Designing an antibody Fv against Mycena LYR motif-containing protein 2

This site poses a problem of mixed chemistry. Its largely helical surface sets aromatic and aliphatic side chains among charged ones, so a binder must cover greasy patches while finding partners for the polar groups it buries. The target is LYR motif-containing protein 2 from Mycena, possibly a single domain of it. All structures here are modeled, so read every effect on binding as a prediction rather than a measurement.

Target: MVLTLRHFILKQQVFNLYRYAIRNTRAIHDPLTRKETIMWIRAEFERNRHLTDLALIEDKLKMGRRELKQVLPTASSSSHSH

Starting Fv: VH: EVKLLESGPGLVQPSQTLSLTCTVSGFSLTSLAASWVRQPPGKGLEWIAAIWFLGNEYYNSALKSRLSINRDTSKSQVFLKMNSLQTEDTAIYFCTRMLITRNGYYWGPGTMVTVSS VL: DIQMTQSPPSLSASLGDKVTITCQASQDIDFLLAWYQQKPGKAPRQLIRYISHLLLGTPSRFSGSGSGRDFSFSISNVASEDIASYYCLQYFPTWTFGAGTKLEIK

The two are predicted to dock like this:
């Protein structure tokens, strides 16, 4: 597989989304629930780490951004955004 | 009240394909994952499949060759297909959704599927 | 896949007894082990998560313990409402239920 600039940009966006997800688990106050949530986030991103189809990566990024904002509480948005 | 509801055909013939839908009614709930579990009459619980928030699919390895799980996140629906049905597939099929931040799992009441000629 | 061997398949107890159900995993598992109760004709209900953590609404007479491959679930002071089937569940990243234990009251 020849990696393009597009592959590099998308991999950076995946990493940024992963970091966003991990950071926002800090709003989970129960330590075991937070640990479990982190384990699932890691497993999901690890399952997708080997993807090389650009269209599939873009689709999963779009889906992941939408789903994570709806699922994970954030300290900055918990009381204001809804 | 938020509720999960399974819907399916009830009675199907051997060799046909089962199609099940899990729907959220009332308030929409966002979930990390959705899972299907079945229970043959008088027997224990058997996990079938799950789909996670990035669309990754997980299957019971013994059933995997006959299974497909899909979803429509805009409608909060999850679908299960199982090919090549046999009488041993007769069971109550439950949908459950994983809400780790809500400290629990939501379960539907289940839908009975009978595979009989 | 991980196998979960649950024992015994059935129990008969008197009111007020203490009963214990065990599950053994085919390999070491982390803390993601749960115990479920299922009454006839109903969906399963999770009683315990994280090996020993009681969910809200679970009576304190229920308990769980264990680590590695060996896990236990106990009911002290068994009551008539405890008539049910009980299942252990290992659930990361795929799920495996134990075969279940049917509890009856004499």
């Amino acid at each position: 597989m020849v990696l393009t600039l597009r592959h590099f940009i998308l991999k950076q966006q995946v990493f940024n989304l992963y970091r966003y997800a991990i950071r926002n688990t800090r709003a989970i106050h129960d330590p075991l629930t937070r640990k479990e949530t982190i384990m699932w986030i890691r497993a999901e991103f690890e399952r997708n780490r080997h993807l090389t189809d650009l269209a599939l990566i873009e689709d999963k990024l779009k889906m992941g951004r939408r789903e994570l904002k709806q699922v994970l509480p954030t300290a900055s948005s918990s009381s204001h955004s809804h | 009240e938020v509720k999960l509801l399974e819907s399916g055909p009830g009675l199907v013939q051997p060799s046909q394909t089962l199609s099940l839908t899990c729907t959220v009614s009332g308030f929409s709930l966002t979930s990390l994952a959705a899972s299907w579990v079945r229970q043959p009459p008088g027997k224990g619980l058997e996990w079938i499949a799950a789909i996670w928030f990035l669309g990754n699919e997980y299957y019971n390895s013994a059933l995997k060759s006959r299974l497909s799980i899909n979803r429509d996140t805009s409608k909060s629906q999850v679908f299960l297909k199982m090919n090549s049905l046999q009488t041993e597939d007769t069971a109550i099929y439950f949908c459950t959704r994983m809400l780790i931040t809500r400290n629990g799992y939501y379960w539907g009441p289940g839908t009975m599927v009978t595979v009989s000629s | 896949d991980i196998q979960m061997t649950q024992s015994p398949p059935s129990l008969s107890a008197s009111l007020g007894d203490k009963v214990t159900i065990t599950c053994q995993a085919s390999q070491d598992i982390d803390f993601l082990l749960a115990w479920y109760q299922q009454k006839p004709g109903k969906a399963p209900r999770q009683l315990i998560r994280y090996i020993s953590h009681l969910l809200l609404g679970t009576p304190s007479r229920f308990s769980g313990s264990g680590s590695g491959r060996d896990f236990s679930f106990s009911i002290s002071n068994v009551a008539s409402e405890d008539i049910a089937s009980y299942y252990c569940l290992q659930y990361f990243p795929t799920w495996t239920f134990g075969a279940g234990t049917k509890l009856e009251i004499k």

Numbering is sequential along each chain. Antibody residues are labeled VH or VL, and unlabeled residues are the target's. Each mutant is built on the running best and compared with it.

Mutant 1. VH Y58Q/M98Y is predicted to bind more tightly and becomes the running best. VH Met98 in CDR-H3 has no steady contact, whereas tyrosine reaches Glu36 and hydrogen-bonds to Thr37. In CDR-H2, VH Gln58 gives up the old tyrosine's bond to Glu44 and only grazes Arg47. The new CDR-H3 contacts plausibly outweigh that loss, though neither mutation is tested alone.

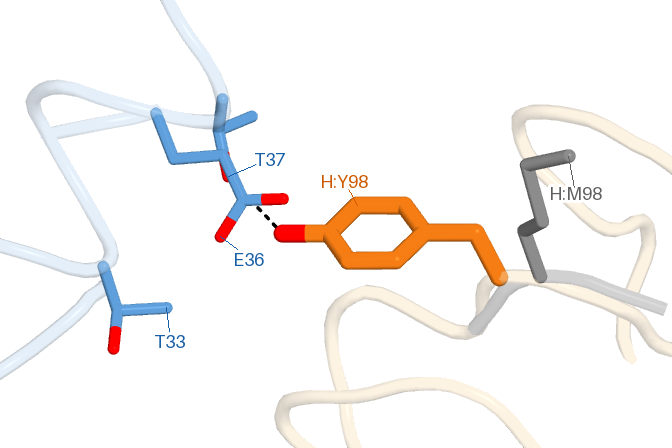
VH M98Y beside Thr33, Glu36 and Thr37, with the old side chain gray, the new one orange and target residues blue. Each close-up shows one of several predicted models, with close polar atoms joined by dashes; a bond that most other predictions lack is treated as absent in the text.

Mutant 2. VH L32I/L54I with VL F31I/L32F is strongly disfavored by the calculation. The original residues all make contact: VH Leu32 with Trp40 and Val71, VH Leu54 with Glu44 and Phe45, and the VL pair around Glu36 and Met39. The mutant cannot be placed reliably, so there are no new contacts to explain the drop.

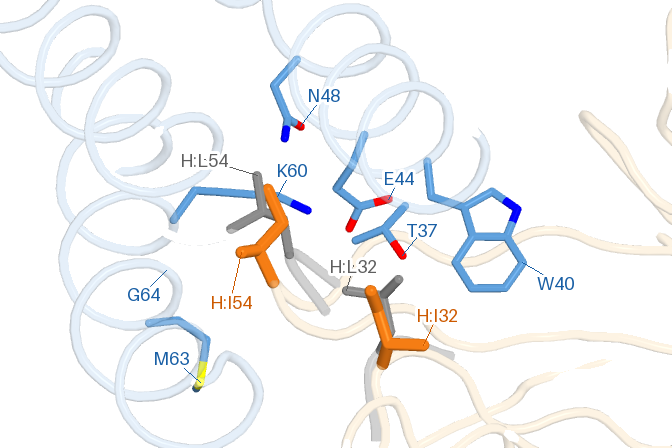
VH L54I and L32I near Thr37, Trp40, Glu44 and Lys60.

Mutant 3. For VH W52Y/L54V with VL P93L, predicted binding is greatly reduced. VH Trp52 lies against Trp40 and Glu44, next to the VH Leu54 contact, while VL Pro93 merely brushes Trp40. Shrinking both CDR-H2 side chains could loosen the fit, but the modeled arrangement is too uncertain to confirm that.

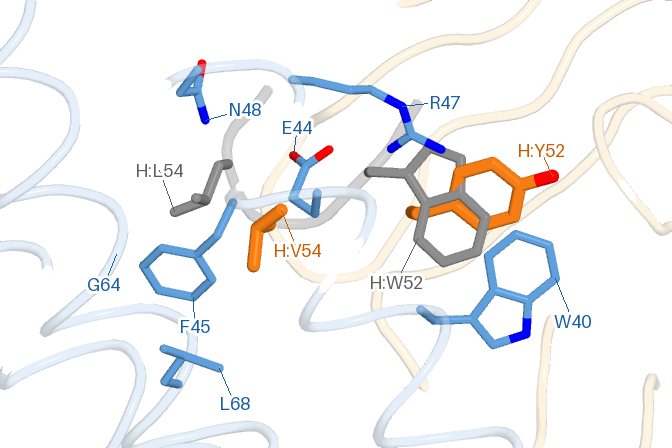
VH L54V and W52Y overlaid on the earlier design's pose, near Trp40, Glu44 and Phe45.

Mutant 4. VH Y98I with VL H53N/Y91G is predicted to be very harmful. Isoleucine cannot supply VH Tyr98's hydrogen bond to Thr37, and the VL mutations remove rings that rest on Leu32 and skim Glu36 and Trp40, respectively. Without a dependable model of the complex, these losses cannot be ranked.

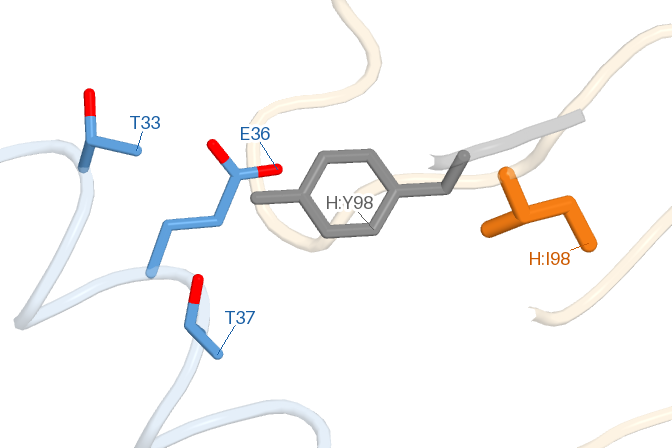
VH Y98I superimposed on the earlier design's pose, with Thr33, Glu36 and Thr37.

Mutant 5. VH L29M/N56H/Y98E/I100F is expected to reduce affinity sharply. VH Glu98 puts a negative charge beside Glu36, which probably repels it, and VH His56 keeps Arg47 but loses the asparagine's bonds to Glu44 and Asn48. VH Phe100 trades Ile28 for Leu72, while VH Met29 drops a marginal contact with Gln70.

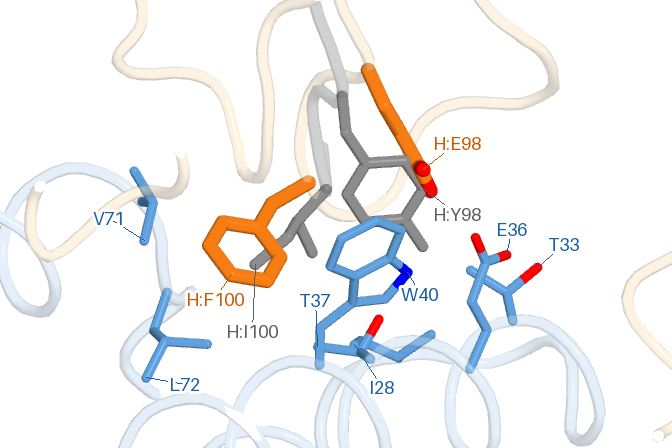
VH I100F and Y98E among Ile28, Glu36, Thr37, Val71 and Leu72.

Mutant 6. VH T30H/A33I with VL L32F is favored by the calculation, and all three mutations carry forward. In CDR-H1, VH His30 keeps the threonine's bond to Gln70 and adds Glu67. VH Ile33 reaches Trp40, which alanine does not, plausibly burying more of the indole. VL Phe32 holds Met39 but leaves Glu36. Its presence in mutant 2 as well shows how a group's outcome can mask an individual mutation.

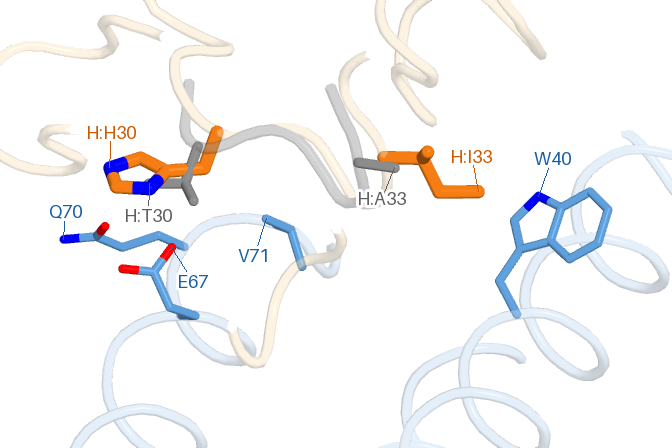
VH T30H and A33I with Trp40, Glu67, Gln70 and Val71.

Mutant 7. VH L54V with VL F92Y is predicted to bind much more weakly. VH Val54 retains the backbone bonds to Glu44 and Lys60 but no longer reaches Phe45. VL Tyr92 sits on Trp40 and Ala43 just as phenylalanine does. The lost hydrophobic contact is a reasonable suspect, although VL Arg49 also lets go of Asp30 and Thr33.

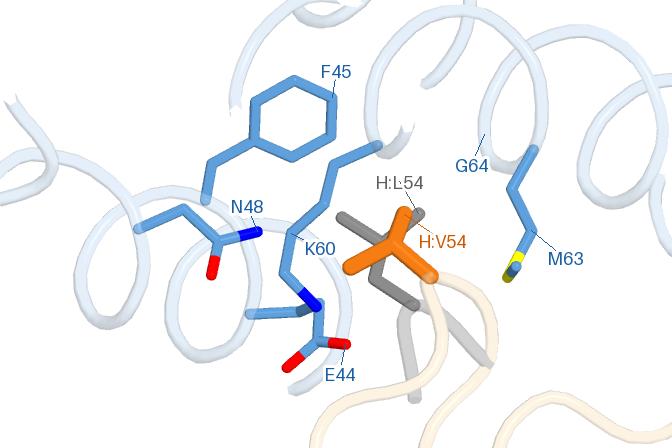
VH L54V next to Glu44, Phe45 and Lys60.

Mutant 8. With VH L32D/I100V and VL F32L, predicted binding is substantially reduced. VH Leu32 covers Thr37 and Val71, but aspartate hardly meets Val71 and brings charge to a largely nonpolar patch. VH Val100 keeps Ile28 while losing Thr37 and Leu72, and VL Leu32 still contacts Met39. Thinner coverage around Thr37 may account for the drop.

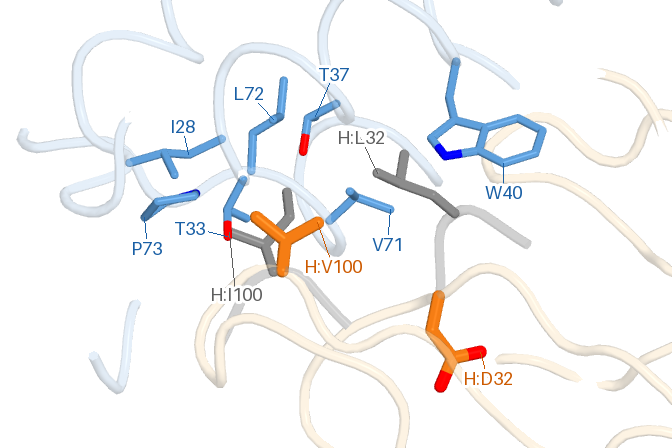
VH I100V and L32D near Ile28, Thr37, Val71 and Leu72.

Mutant 9. The calculation heavily disfavors VH W52H/L54Q/N103L with VL R49V. VH His52 loses Ala43, and VH Gln54 leaves Glu44 and Phe45 despite finding a bond to Asn48. VH Leu103 gives up hydrogen bonding to Thr33. So does VL Val49, a framework residue that also forfeits arginine's salt bridges to Asp30 and Glu36. The mutant thus appears to sacrifice both packing and charge pairing.

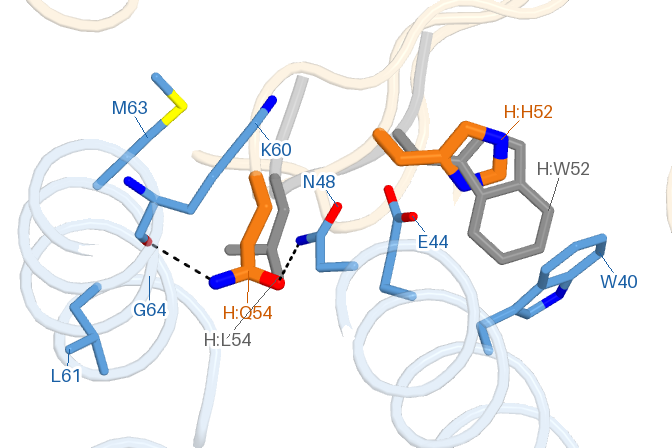
VH L54Q and W52H with Trp40, Glu44, Asn48 and Lys60.

Mutant 10. VH I33L with VL R49I/Y91G is expected to reduce affinity greatly. VH Leu33 misses Trp40, and VL Ile49 has none of arginine's contacts. VL Gly91 removes a tyrosine that, in the running best, bonds to Glu36 and leans on Trp40. VL Tyr50 picks up a bond to Glu36, apparently too little compensation.

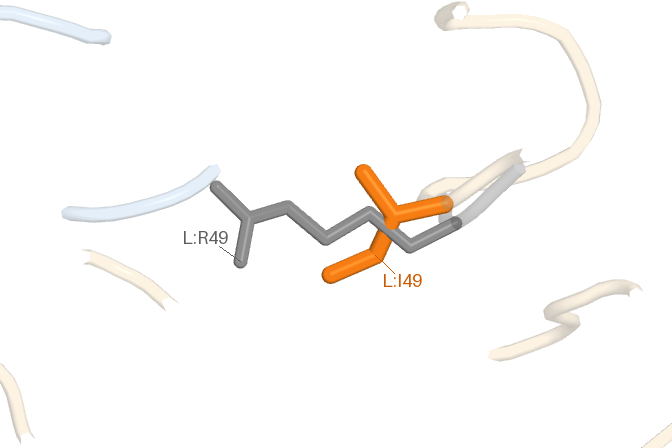
VL R49I with the old binder laid onto the new pose, where no target residue is near enough to draw.

Mutant 11. VH L54I/N56E with VL R49T is predicted to bind far more weakly. VH Ile54 swaps Phe45 for Met63 and loses the backbone bonds to Glu44 and Lys60. VH Glu56 replaces a hydrogen bond to Glu44 with a like charge, and VL Thr49 keeps only Leu32. Electrostatics probably suffer at both ends of the site.

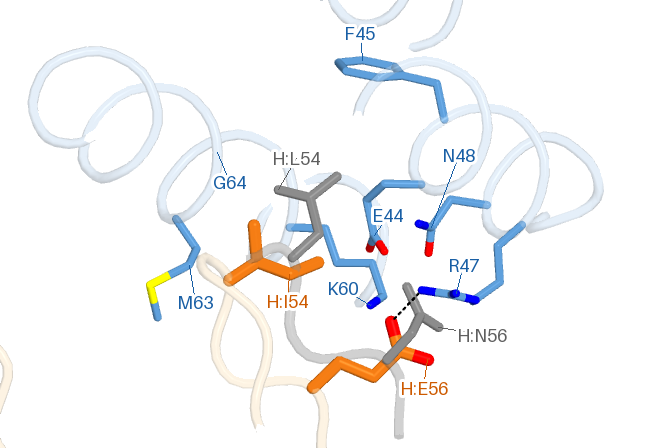
VH L54I and N56E around Glu44, Phe45, Arg47 and Met63.

Mutant 12. VH H30T/Q58Y with VL I29L/Y91E is predicted to be highly harmful. The VH reversions look mild, since VH Thr30 still bonds to Glu67 and Gln70 and VH Tyr58 rests on Arg47. VL position 29 has no steady contact either way. The likelier cause is VL Glu91, which abandons Trp40 and faces Glu36 with a negative charge instead of a hydroxyl.

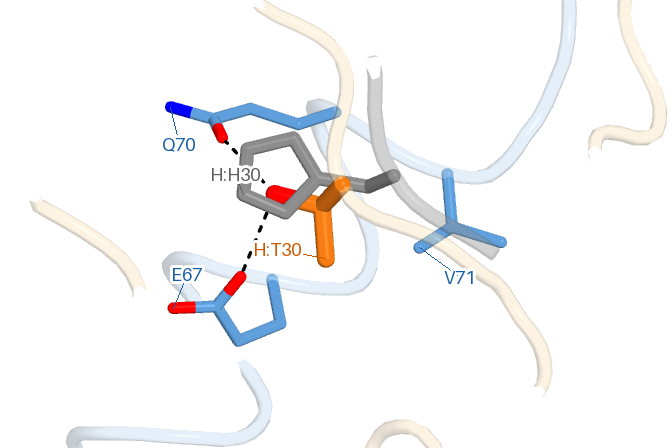
VH H30T alongside Glu67, Gln70 and Val71.

Mutant 13. For VH F53L with VL Y91A, predicted binding is reduced. VH Leu53 keeps Leu68 and gains Glu67, Val71 and a backbone bond to Glu44, but loses the ring's packing against Ile41 and Glu44. VL Ala91 cannot bond to Glu36 and scarcely reaches Trp40. Either missing ring could be responsible.

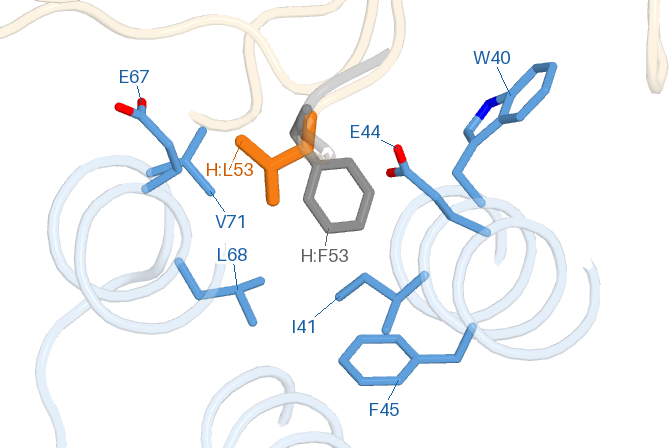
VH F53L amid Ile41, Glu44, Glu67, Leu68 and Val71.

Mutant 14. VH S28P/G55A/Y98F with VL L55M is expected to enhance affinity and becomes the running best. VH Ala55 gains Met63 in place of glycine's backbone bond to Glu44. VH Phe98 stays on Trp40 while giving up Thr33 and Glu36, suggesting that the ring matters more than the hydroxyl. VH Pro28 and VL Met55, like their predecessors, have no steady contact, so any contribution is probably indirect.

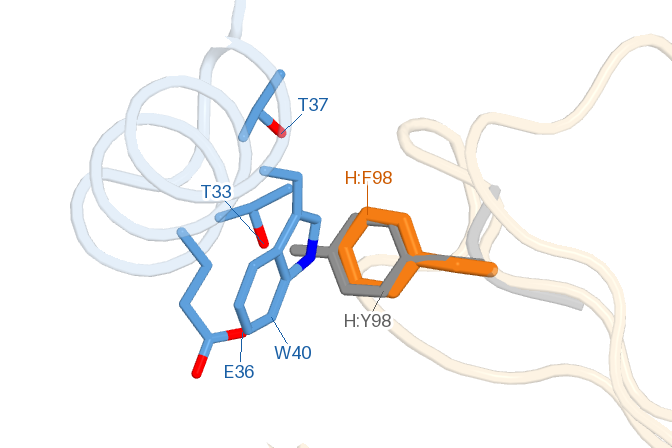
VH Y98F with Thr33, Glu36, Thr37 and Trp40.

Mutant 15. VH H30S/W52Y is disfavored by the calculation. VH Ser30 preserves the bond to Gln70 but loses Val71, and VH Tyr52 keeps Trp40, Glu44 and Arg47 but loses Ala43. VH Phe98 and VL Phe32 also slip off Trp40, so the smaller side chains may loosen packing beyond their own positions.

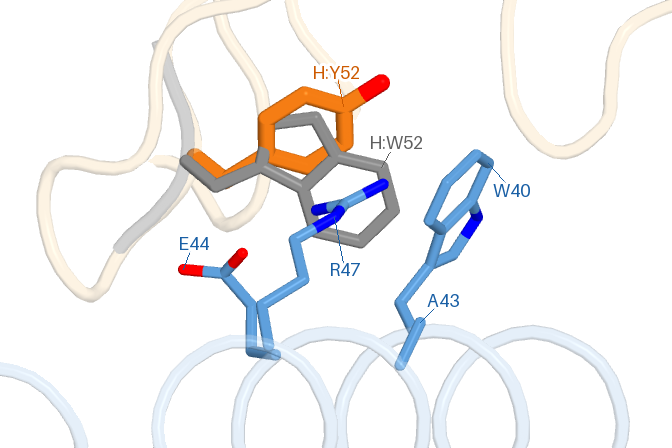
VH W52Y against Trp40, Ala43, Glu44 and Arg47.

Mutant 16. VH F27D/L54H is predicted to bind much more weakly. The contacts offer little explanation: VH His54 keeps leucine's partners and adds a bond to Asn48, while VH position 27 has no steady contact before or after. Burying a polar ring by Phe45 may be costly, or aspartate may disturb CDR-H1.

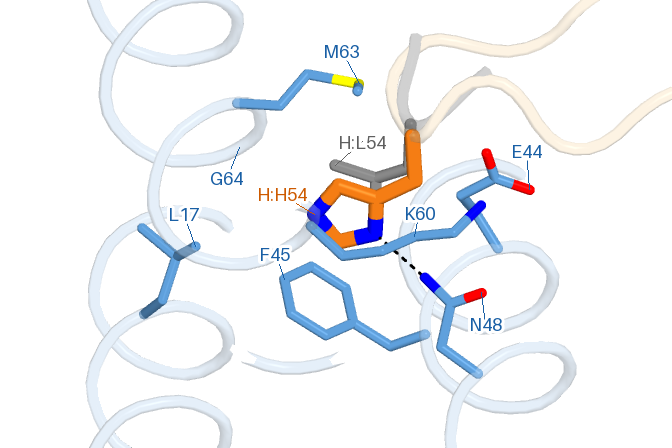
VH L54H near Glu44, Phe45, Asn48 and Lys60.

Mutant 17. VH S31I/L32F/W52M/F53Y is expected to reduce affinity considerably. VH Met52 loses Ala43 and Arg47, VH Tyr53 loses Phe45, and VH Phe32 exchanges Val71 for Ile41. VH Ile31 only skims Val71, as serine does. The replacements remain fairly hydrophobic, which suggests that shape matters as well.

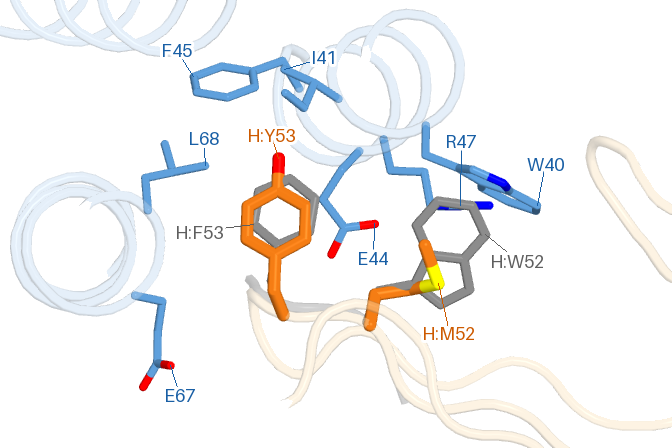
VH F53Y and W52M with Trp40, Ile41, Glu44, Phe45 and Arg47.

The best design overall is mutant 14, which carries VH S28P/T30H/A33I/G55A/Y58Q/M98F and VL L32F/L55M. It is predicted to bind far more tightly than the starting Fv, and its interface is modeled with confidence.

Final Fv: VH: EVKLLESGPGLVQPSQTLSLTCTVSGFPLHSLIASWVRQPPGKGLEWIAAIWFLANEQYNSALKSRLSINRDTSKSQVFLKMNSLQTEDTAIYFCTRFLITRNGYYWGPGTMVTVSS VL: DIQMTQSPPSLSASLGDKVTITCQASQDIDFFLAWYQQKPGKAPRQLIRYISHLMLGTPSRFSGSGSGRDFSFSISNVASEDIASYYCLQYFPTWTFGAGTKLEIK

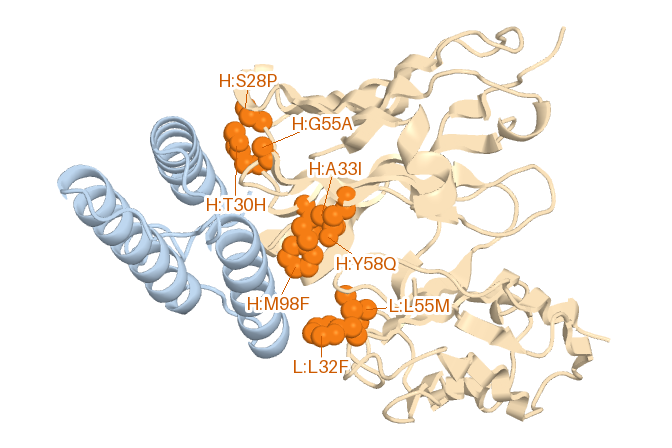
The final complex, with the target pale blue, the binder pale orange and side chains that differ from the start as orange spheres.

What does this target want? Since the mutations come in groups, preferences at single positions remain inferences. The predictions favor a hydrophobic, largely aromatic cover for Trp40, supplied by VH Leu32, Ile33, Trp52 and Phe98 and by VL Phe32, Tyr91 and Phe92. VH Phe53 and Leu54 cover Phe45, VH Ala55 meets Met63, and VH Ile100 spans Ile28, Thr37, Val71 and Leu72.

Around that core, they favor hydrogen-bond donors and positive charge. VH Asn56 and the backbone of VH Leu54 engage Glu44, VL Arg49 pairs with Asp30 and Glu36, and VL Tyr91 also bonds to Glu36. VH Asn103 serves Thr33, and VH His30 serves Gln70.

The calculations argue against acidic side chains facing Glu36 or Glu44, charge at VH position 32, and trimming the rings around Trp40. Every mutant that replaces VH Trp52, VH Leu54, VL Arg49 or VL Tyr91 is disfavored, even when the replacement looks conservative, so the predictions favor keeping them.